# An antibody Fv against an ArsR/SmtB family regulator

The binder covers a helix, the loops that follow it and part of a nearby strand on an ArsR/SmtB family metalloregulator from Chloroflexota. This surface mixes hydrophobic side chains, charged groups and exposed backbone.

Target sequence: MNPVQLDADRLAAMLRALSNPVRLEIIRTLAHVGEQQCIDLTRETDLAQSTVSEHLRVLKDAGLIQPCGPGPRSGYCIRADALLWLKQALIAL

Starting Fv: VH: QVQLKESGPGLVAPSQSLSITCTVSGFSLKYADVSWIRQPPGKGLEWLGVILGIGFKFYNSAFLSRLSISKDNSKSQVFLKMNSLQTDDTAIYYCVRIEGGGLDVWGAGTTVTVSS VL: DVLMTQTPLSLPVSLGDQASISCRSSQSLVNINGDNLLEWYLQKPGQSPQLLIYKASNRFSGVPDRFSGSGSGTDFTLKINRVEAEDLGLYYCFQNSGASRTFGGGTKLEIK

The predicted pose of the binder on its target:
């Protein structure tokens, strides 16, 4: 018997946030550049700014990314601890 | 087979804009990233920027104010536009696919000469 | 921006020699998965560059096993165990660890 229960609510929330191709690509991009780099994805895209901002909000609310950067800019970086937790939770299924 | 082919103006006057078209075949731009790279005569390689499959773009910071990358997935074309050309923008320009961990398939390049 | 310093600038060798090219980055190239995002390219005379090594040590498909990459963090090395005439050209390291990417200055491998 597994003595530690999986946090199914957290896992389900993260999986819902990732069930979209744009959000998957945002995560791949931010994971690629690493948690030390703050990226403003709304500036350098053919996607509508409001659409990208909504995707970023969904990922932030799921705890996968965090706001960062100096001054008034809205940039984001990966939450490496959250991504590691997600990977390990999927392995434990 | 995977191919990329650059088509550019050859000769451009200073202060004008450069437009290069990269036509690809053997893969879908929807699912692939493409970088632009240049090589001035007798000099090394210089990374210019990338457009991702879903359309996000990143640029070399030295070119951010005058460089634009775009694409048309239905035409299998990637576009490079660079404004305010000077003679030191003379180079061979490459479009390159990113797959298999790196810049795996290169175009043959197109030479652009910036001269009055 | 990540500065890439590549040495030597020119490397004359005899056929059959071992050749070694160094690449140093101004900051670590390790991503969150522990991969070193450093690549090596060869540009033969009159040709477009070709990928040799990715993630510091993985040979790309079709690359002979006399090519090997090593190193981590900020210091990387490309070795050619027994140089052949077809290995002649310009070698570049390339960092792919961030949004901005950077080539090293290049090394010319010349047969003495």
């Amino acid at each position: 018997m597994n003595p530690v229960q999986l946090d199914a609510d957290r896992l389900a929330a993260m999986l819902r946030a990732l069930s979209n191709p744009v959000r998957l690509e945002i995560i791949r991009t931010l994971a690629h550049v690493g948690e030390q780099q703050c990226i403003d994805l709304t500036r350098e895209t053919d996607l509508a700014q409001s659409t990208v901002s909504e995707h970023l909000r969904v990922l932030k609310d799921a705890g996968l990314i965090q706001p960062c950067g100096p001054g008034p800019r809205s940039g984001y970086c990966i939450r490496a601890d959250a991504l590691l937790w997600l990977k390990q939770a999927l392995i434990a299924l | 087979q995977v191919q990329l082919k650059e088509s550019g103006p050859g000769l451009v006057a200073p202060s004008q804009s450069l437009s290069i078209t990269c036509t690809v075949s053997g893969f879908s731009l929807k699912y692939a990233d493409v970088s632009w790279i240049r090589q001035p005569p007798g000099k090394g390689l210089e990374w210019l920027g990338v457009i991702l499959g879903i359309g996000f773009k990143f640029y070399n910071s030295a070119f951010l104010s005058r460089l634009s990358i775009s694409k048309d997935n239905s035409k299998s074309q990637v576009f490079l536009k660079m404004n305010s050309l000077q003679t030191d923008d003379t180079a061979i320009y490459y479009c390159v696919r990113i797959e298999g961990g790196g810049l795996d398939v290169w175009g043959a390049g197109t030479t652009v000469t910036v001269s009055s | 921006d990540v500065l890439m310093t590549q040495t030597p600038l020119s490397l004359p060798v005899s056929l059959g020699d071992q050749a070694s090219i160094s690449c140093r980055s101004s900051q670590s190239l390790v991503n969150i998965n522990g991969d070193n995002l450093l690549e090596w390219y060869l540009q033969k005379p009159g040709q477009s560059p070709q990928l040799l090594i990715y993630k510091a040590s993985n040979r790309f498909s079709g690359v002979p096993d006399r090519f090997s990459g090593s190193g981590s963090g900020t210091d990387f090395t490309l070795k050619i165990n027994r140089v052949e005439a077809e290995d002649l050209g310009l070698y570049y390291c390339f960092q792919n660890s961030g949004a901005s990417r950077t080539f090293g200055g290049g090394t010319k491998l010349e047969i003495k």

All structures and binding effects here are computed, not measured. Binder residues carry VH or VL and are numbered sequentially along each chain; unprefixed residues belong to the target. Each mutant is made from, and compared with, the best design so far, called the template.

## CDR-H2 and the light-chain loops

Does VH F56H with VL N96S compromise binding relative to the starting template?

Result: Yes, it is predicted to. VH Phe56 lies against Glu25, Ile26, Leu41, Thr45 and Val52, and VL Asn96 makes a backbone hydrogen bond with His32. The mutant has no reliable pose. Polar histidine may suit the largely hydrophobic pocket poorly, but the mutations are not separated.

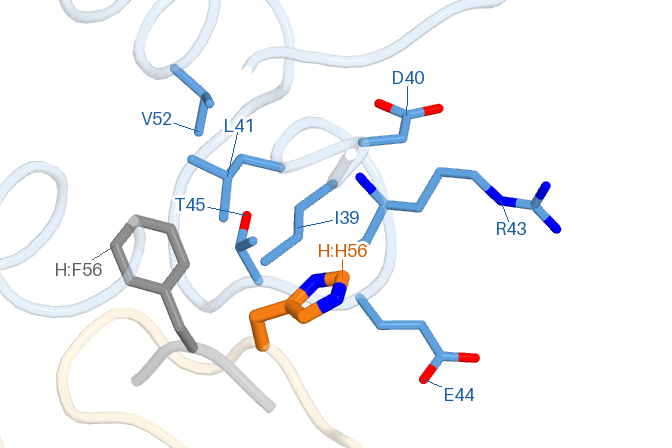
VH F56H near Ile39, Leu41, Thr45 and Val52, with the old side chain gray, the new one orange and target residues blue, as in all close-ups. Here and below, any dashes link polar atoms that lie close in one sampled model; the text counts only contacts that most of the models share.

Predict the consequence of VH G55Y with VH K57R for target engagement.

Result: Probably much stronger engagement. VH Gly55 only grazes the target, whereas tyrosine covers Pro21, Val22, Glu25 and Leu47, with backbone hydrogen bonds to Glu25 and Thr45. VH Arg57 keeps lysine's salt bridge to Asp46 and main-chain bond to Glu44. Filling a vacant hydrophobic patch plausibly helps, though the gain belongs to the pair. Both mutations enter the template.

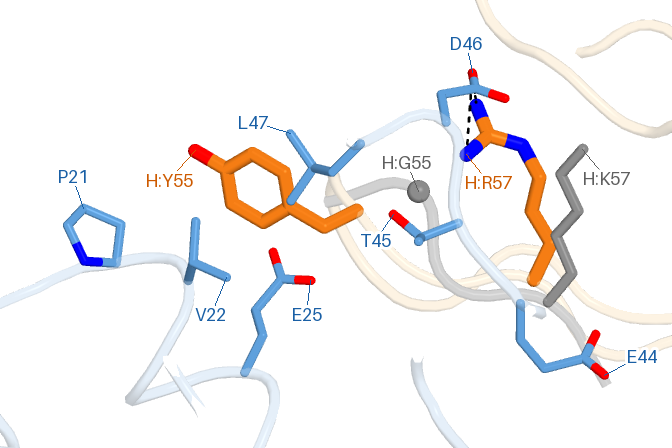
VH G55Y and K57R with Pro21, Val22, Glu25, Asp46 and Leu47.

Is there any binding benefit from VL I32V?

Result: Yes, a predicted benefit. Valine keeps isoleucine's contacts with Ala31, Ile78 and Ala80 but leaves Glu35 and Leu83, while VL Asn31 settles against His32. The shorter side chain may let CDR-L1 sit more comfortably. This mutation is carried forward.

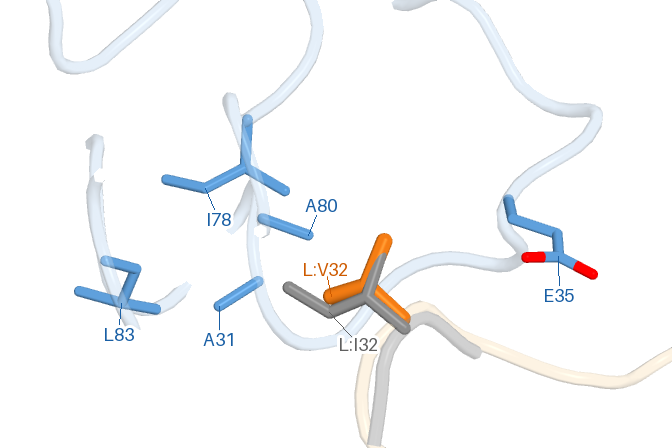
VL I32V with Ala31, Glu35, Ile78, Ala80 and Leu83.

## The helix face and the adjoining loop

Does VH D33E with VH L52R do anything to binding at all?

Result: Yes, it greatly weakens predicted binding. VH Asp33 forms a salt bridge with Arg28, while the longer glutamate finds no steady partner. VH Arg52, like the leucine before it, only brushes the helix. Losing an ion pair while adding positive charge near Arg28 could explain the drop.

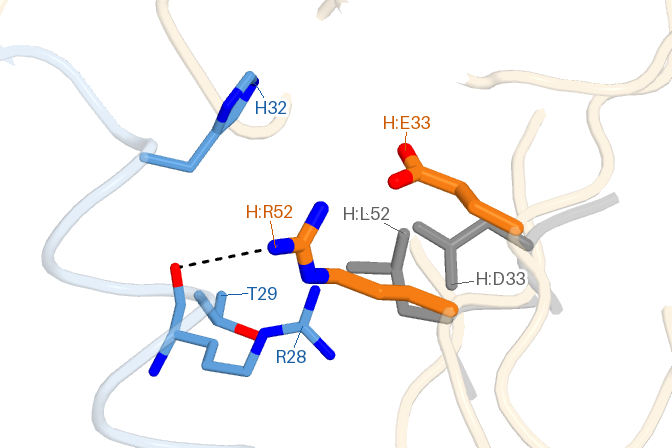
VH D33E and L52R with Arg28, Thr29 and His32.

Summarise the binding consequence of VH Y55H with VL V32L.

Result: Reduced binding is expected. Histidine keeps the backbone bonds and adds a hydrogen bond to Asp46, but gives up Pro21 and Val22; the VH Arg57 salt bridge also disappears. VL Leu32 reaches Gly34 but loses Ile78. Poorer hydrophobic fit at either site could be responsible.

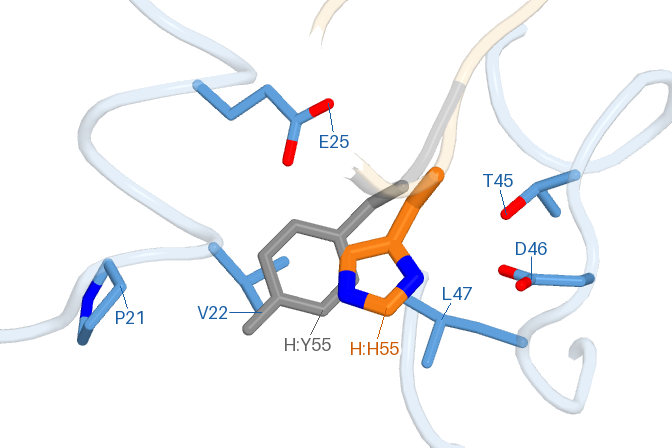
VH Y55H with Pro21, Val22, Glu25, Asp46 and Leu47.

Does VH Y55I with VL S97F compromise binding relative to the template?

Result: Yes, the prediction is weaker. Isoleucine retains Val22 and Leu47 but lacks tyrosine's packing on Pro21 and Glu25. VL Phe97 touches Val33 and Gln37, at the cost of serine's main-chain bond to Gly34. The new contacts apparently do not repay these losses.

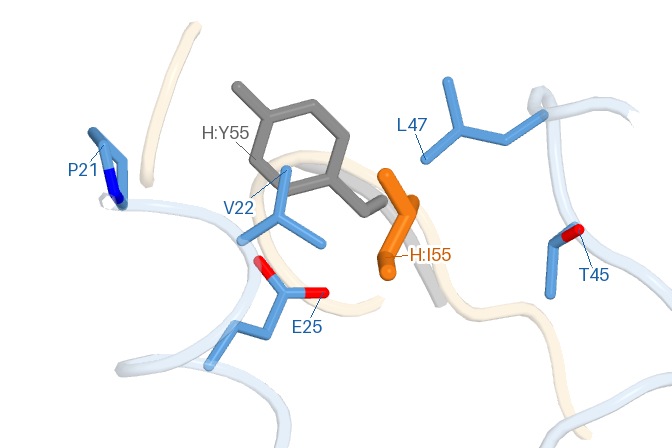
VH Y55I with Pro21, Val22, Glu25, Thr45 and Leu47.

Predict the consequence of VH L52R with VH R57K for target engagement.

Result: Probably weaker engagement. VH Arg52 gains a hydrogen bond to Thr29 but sits close to the like-charged Arg28. VH Lys57 keeps the salt bridge to Asp46 without arginine's packing against it. Repulsion, lost packing or both may contribute.

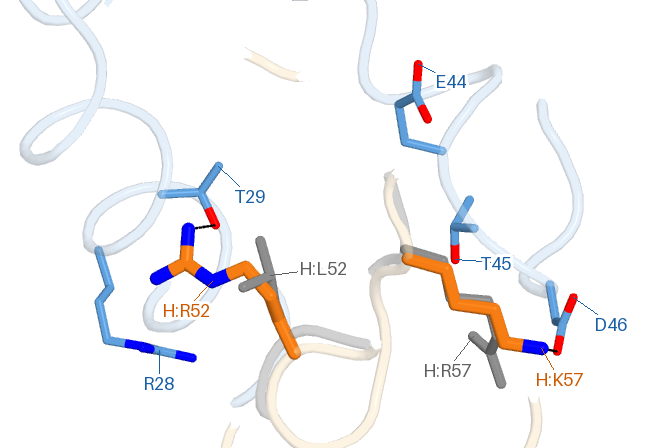
VH L52R and R57K with Arg28, Thr29, Glu44 and Asp46.

Is there any binding benefit from VH F58V?

Result: None; it is a large predicted liability. Phenylalanine spans Thr29, Ile39, Leu41 and Glu44, whereas valine meets His32 and Val33 instead. The main-chain bond from VL Val30 to Glu35 also goes. Valine seems too small to fill the space between helix and loop.

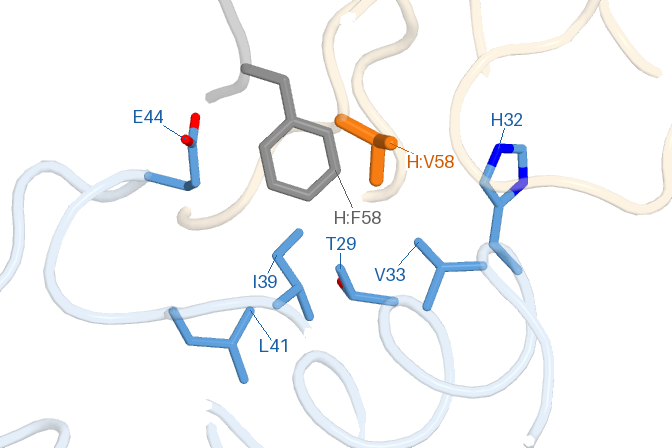
VH F58V with Thr29, His32, Val33, Ile39, Leu41 and Glu44.

Does VH Y55N do anything to binding at all?

Result: Yes, computed binding is much weaker. Asparagine hydrogen-bonds to Asp46 and abandons Pro21, Val22, Glu25 and Leu47. This lone mutation isolates the value of VH Tyr55, and suggests that a small polar group cannot replace the ring's broad coverage.

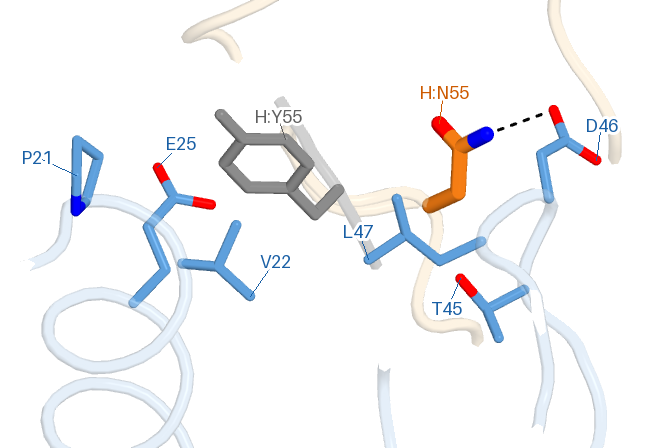
VH Y55N with Pro21, Val22, Glu25, Asp46 and Leu47.

Summarise the binding consequence of VH D33W with VL S97I.

Result: Reduced binding is predicted. Tryptophan rests on Arg28 and His32 but cannot make aspartate's salt bridge. VL Ile97 lies against Val33 and Gly34 without serine's main-chain bond. Each mutation trades a polar interaction for bulk, and together the trades appear unfavorable.

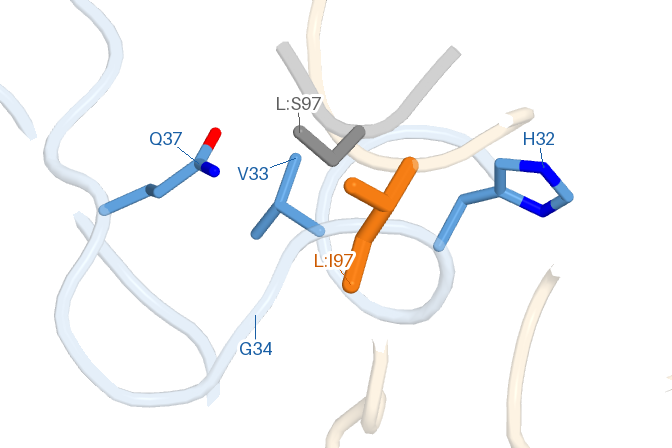
VL S97I with His32, Val33, Gly34 and Gln37.

## The light-chain loops and VH position 59

Does VH Y59L with VL L37F compromise binding relative to the template?

Result: Yes, severely, according to the prediction. VH Tyr59 only skims Glu44, and leucine makes no lasting contact. VL Phe37 keeps leucine's contact with His32 but loses Val33, and VL Asn31 loses its bond to the His32 backbone. These modest changes do not fully explain so large a drop.

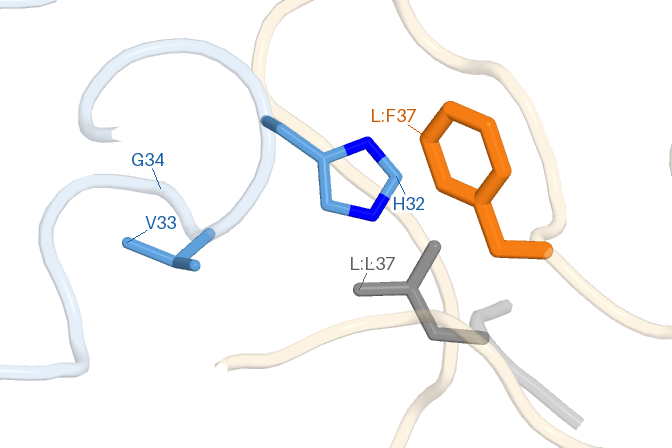
VL L37F with His32, Val33 and Gly34.

Predict the consequence of VH Y59K with VL S28T for target engagement.

Result: Probably no change in engagement. Lysine, like tyrosine, hardly meets Glu44. VL Thr28 exchanges serine's backbone hydrogen bond with Gln36 for packing against it. Either both changes are tolerated or their effects cancel, and the template stays.

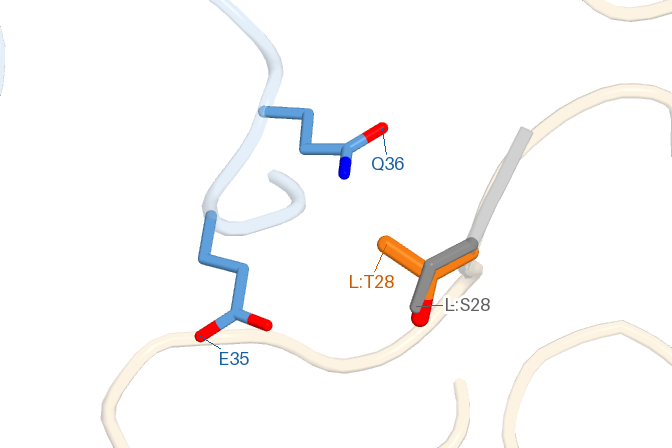
VL S28T with Glu35 and Gln36.

Is there any binding benefit from VL L37Y with VL N96S?

Result: None; it is a predicted liability. VL Ser96 preserves the backbone bond with His32. VL Tyr37 loses Val33, as phenylalanine does, and CDR-L1 loses bonds to the His32 and Glu35 backbone. A ring may fit poorly here, although neither aromatic is tested alone.

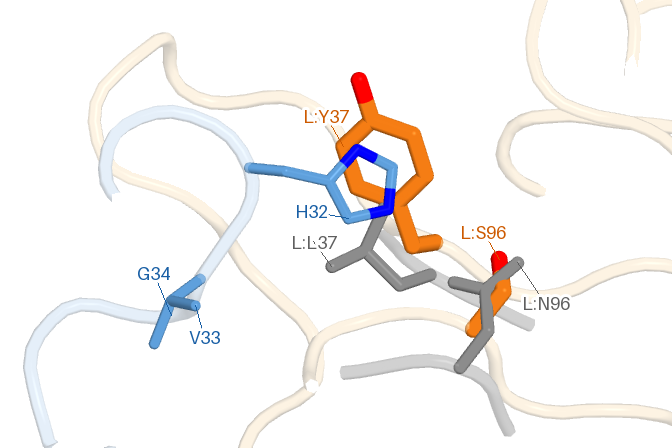
VL L37Y and N96S with His32, Val33 and Gly34.

Does VL G98Q do anything to binding at all?

Result: Yes, it weakens modelled binding. Glutamine presses against Gln37, which glycine scarcely reaches, but the main-chain bonds from VL Val30 to Glu35 and VL Ser97 to Gly34 vanish. The added side chain may disturb how the loops meet.

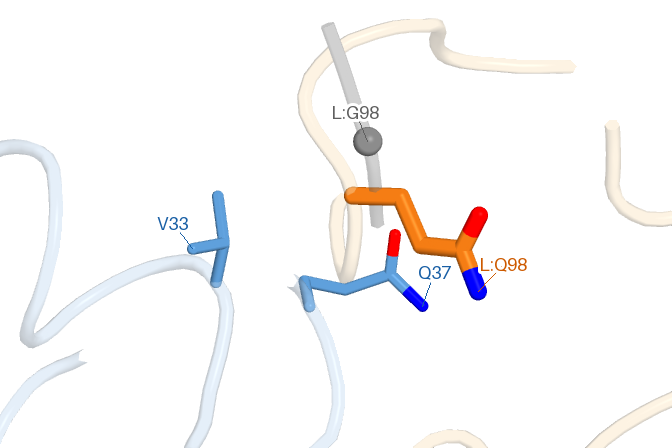
VL G98Q with Val33 and Gln37.

## CDR-H2 along the Leu41 to Asp46 stretch

Summarise the binding consequence of VH F56Y.

Result: Sharply reduced binding is expected. Phenylalanine nestles among Val22, Glu25, Ile26, Leu41 and Thr45, while the tyrosine mutant cannot be placed with confidence. Only a hydroxyl is added, so the pocket may lack room or a polar partner for it.

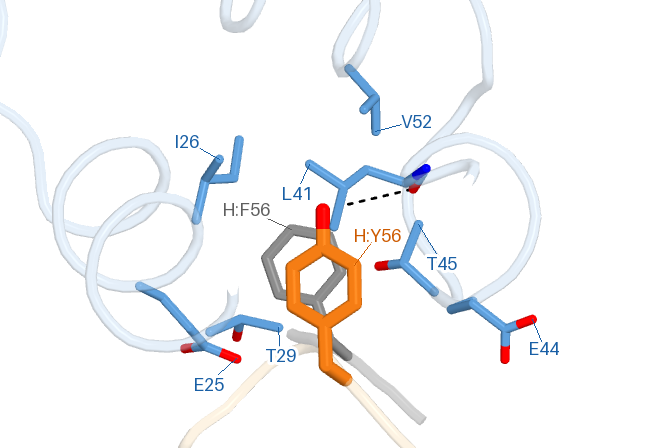
VH F56Y with Glu25, Ile26, Leu41, Thr45 and Val52.

Does VH F56A with VH R57V compromise binding relative to the template?

Result: Yes, a large loss is predicted, again without a trustworthy pose. Alanine removes the ring that fills the pocket, and valine removes the charge that pairs with Asp46. Either could be damaging.

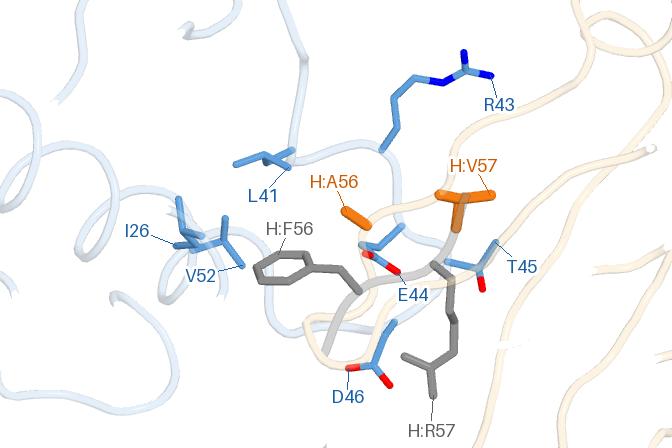
VH F56A and R57V with Ile26, Leu41, Glu44, Thr45 and Asp46.

Predict the consequence of VH R57N for target engagement.

Result: Probably much weaker engagement. The main-chain bond to Glu44 survives, but short, neutral asparagine neither packs on Asp46 nor forms a salt bridge with it. VL bonds to Gly34 and Glu35 are lost too. Reach and positive charge both seem to matter here.

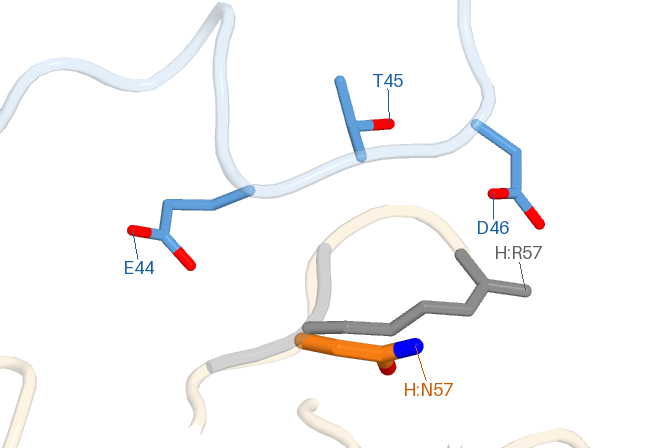
VH R57N with Glu44, Thr45 and Asp46.

Is there any binding benefit from VH Y59R with VL N96Q?

Result: Yes, a predicted benefit. VH Arg59 only grazes Arg43 and Glu44, and VL Gln96 gives up asparagine's backbone bond with His32. Elsewhere, VH Phe58 gains Val33, VL Val32 gains Glu35 and VL Gln27 hydrogen-bonds to Gln37, while VL Asn31 and VL Leu37 release His32. The direct contacts do not explain the gain, which may reflect a shifted fit. Both mutations are kept.

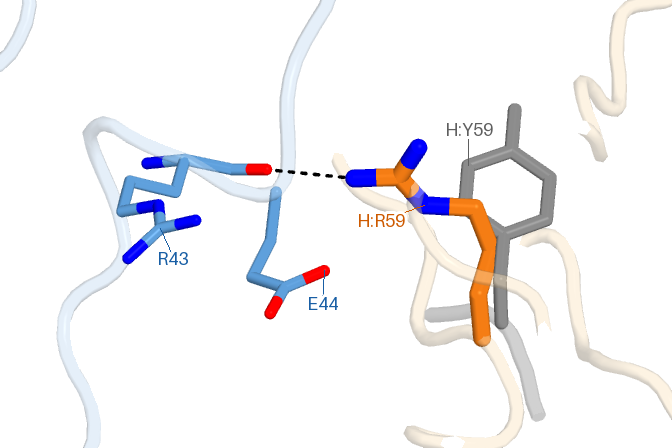
VH Y59R with Arg43 and Glu44.

## What the target wants from a binder

The best design carries VH G55Y, K57R and Y59R with VL I32V and N96Q. Its modelled interface is confident, and it is predicted to bind far better than the starting Fv.

Final Fv: VH: QVQLKESGPGLVAPSQSLSITCTVSGFSLKYADVSWIRQPPGKGLEWLGVILGIYFRFRNSAFLSRLSISKDNSKSQVFLKMNSLQTDDTAIYYCVRIEGGGLDVWGAGTTVTVSS VL: DVLMTQTPLSLPVSLGDQASISCRSSQSLVNVNGDNLLEWYLQKPGQSPQLLIYKASNRFSGVPDRFSGSGSGTDFTLKINRVEAEDLGLYYCFQQSGASRTFGGGTKLEIK

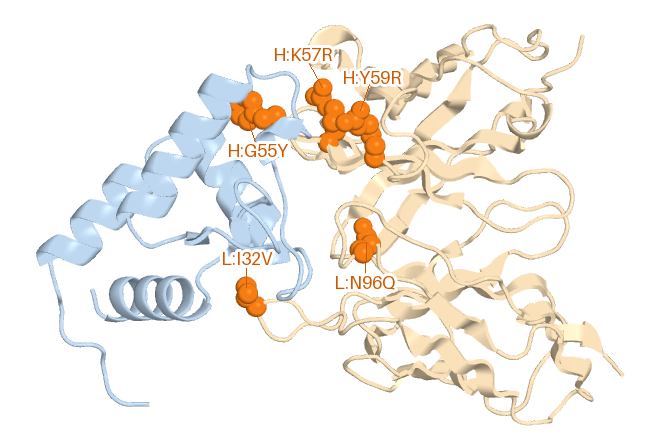
The final complex, target pale blue and binder pale orange, with side chains that differ from the start as orange spheres.

The predictions favor an interface carried by CDR-H2: VH Tyr55 spread over Pro21, Val22 and Leu47, VH Phe56 in the pocket by Ile26 and Leu41, and VH Phe58 between Thr29 and Ile39. They also favor a long positive side chain at VH 57 for Asp46 and, on evidence from paired mutations, aspartate at VH 33 for Arg28.

On VL, they favor compact valine at 32 against Ala31, Ile78 and Ala80, leucine at 37 against Val33, and small residues at 97 and 98, preserving the main-chain bonds to Gly34 and Glu35. VH Arg59 and VL Gln96 are supported only as a pair.

The changes they disfavor are shrinking the CDR-H2 aromatics, adding polarity at VH 56, removing the charge at VH 57, placing arginine near Arg28, and adding VL bulk at the expense of backbone hydrogen bonds.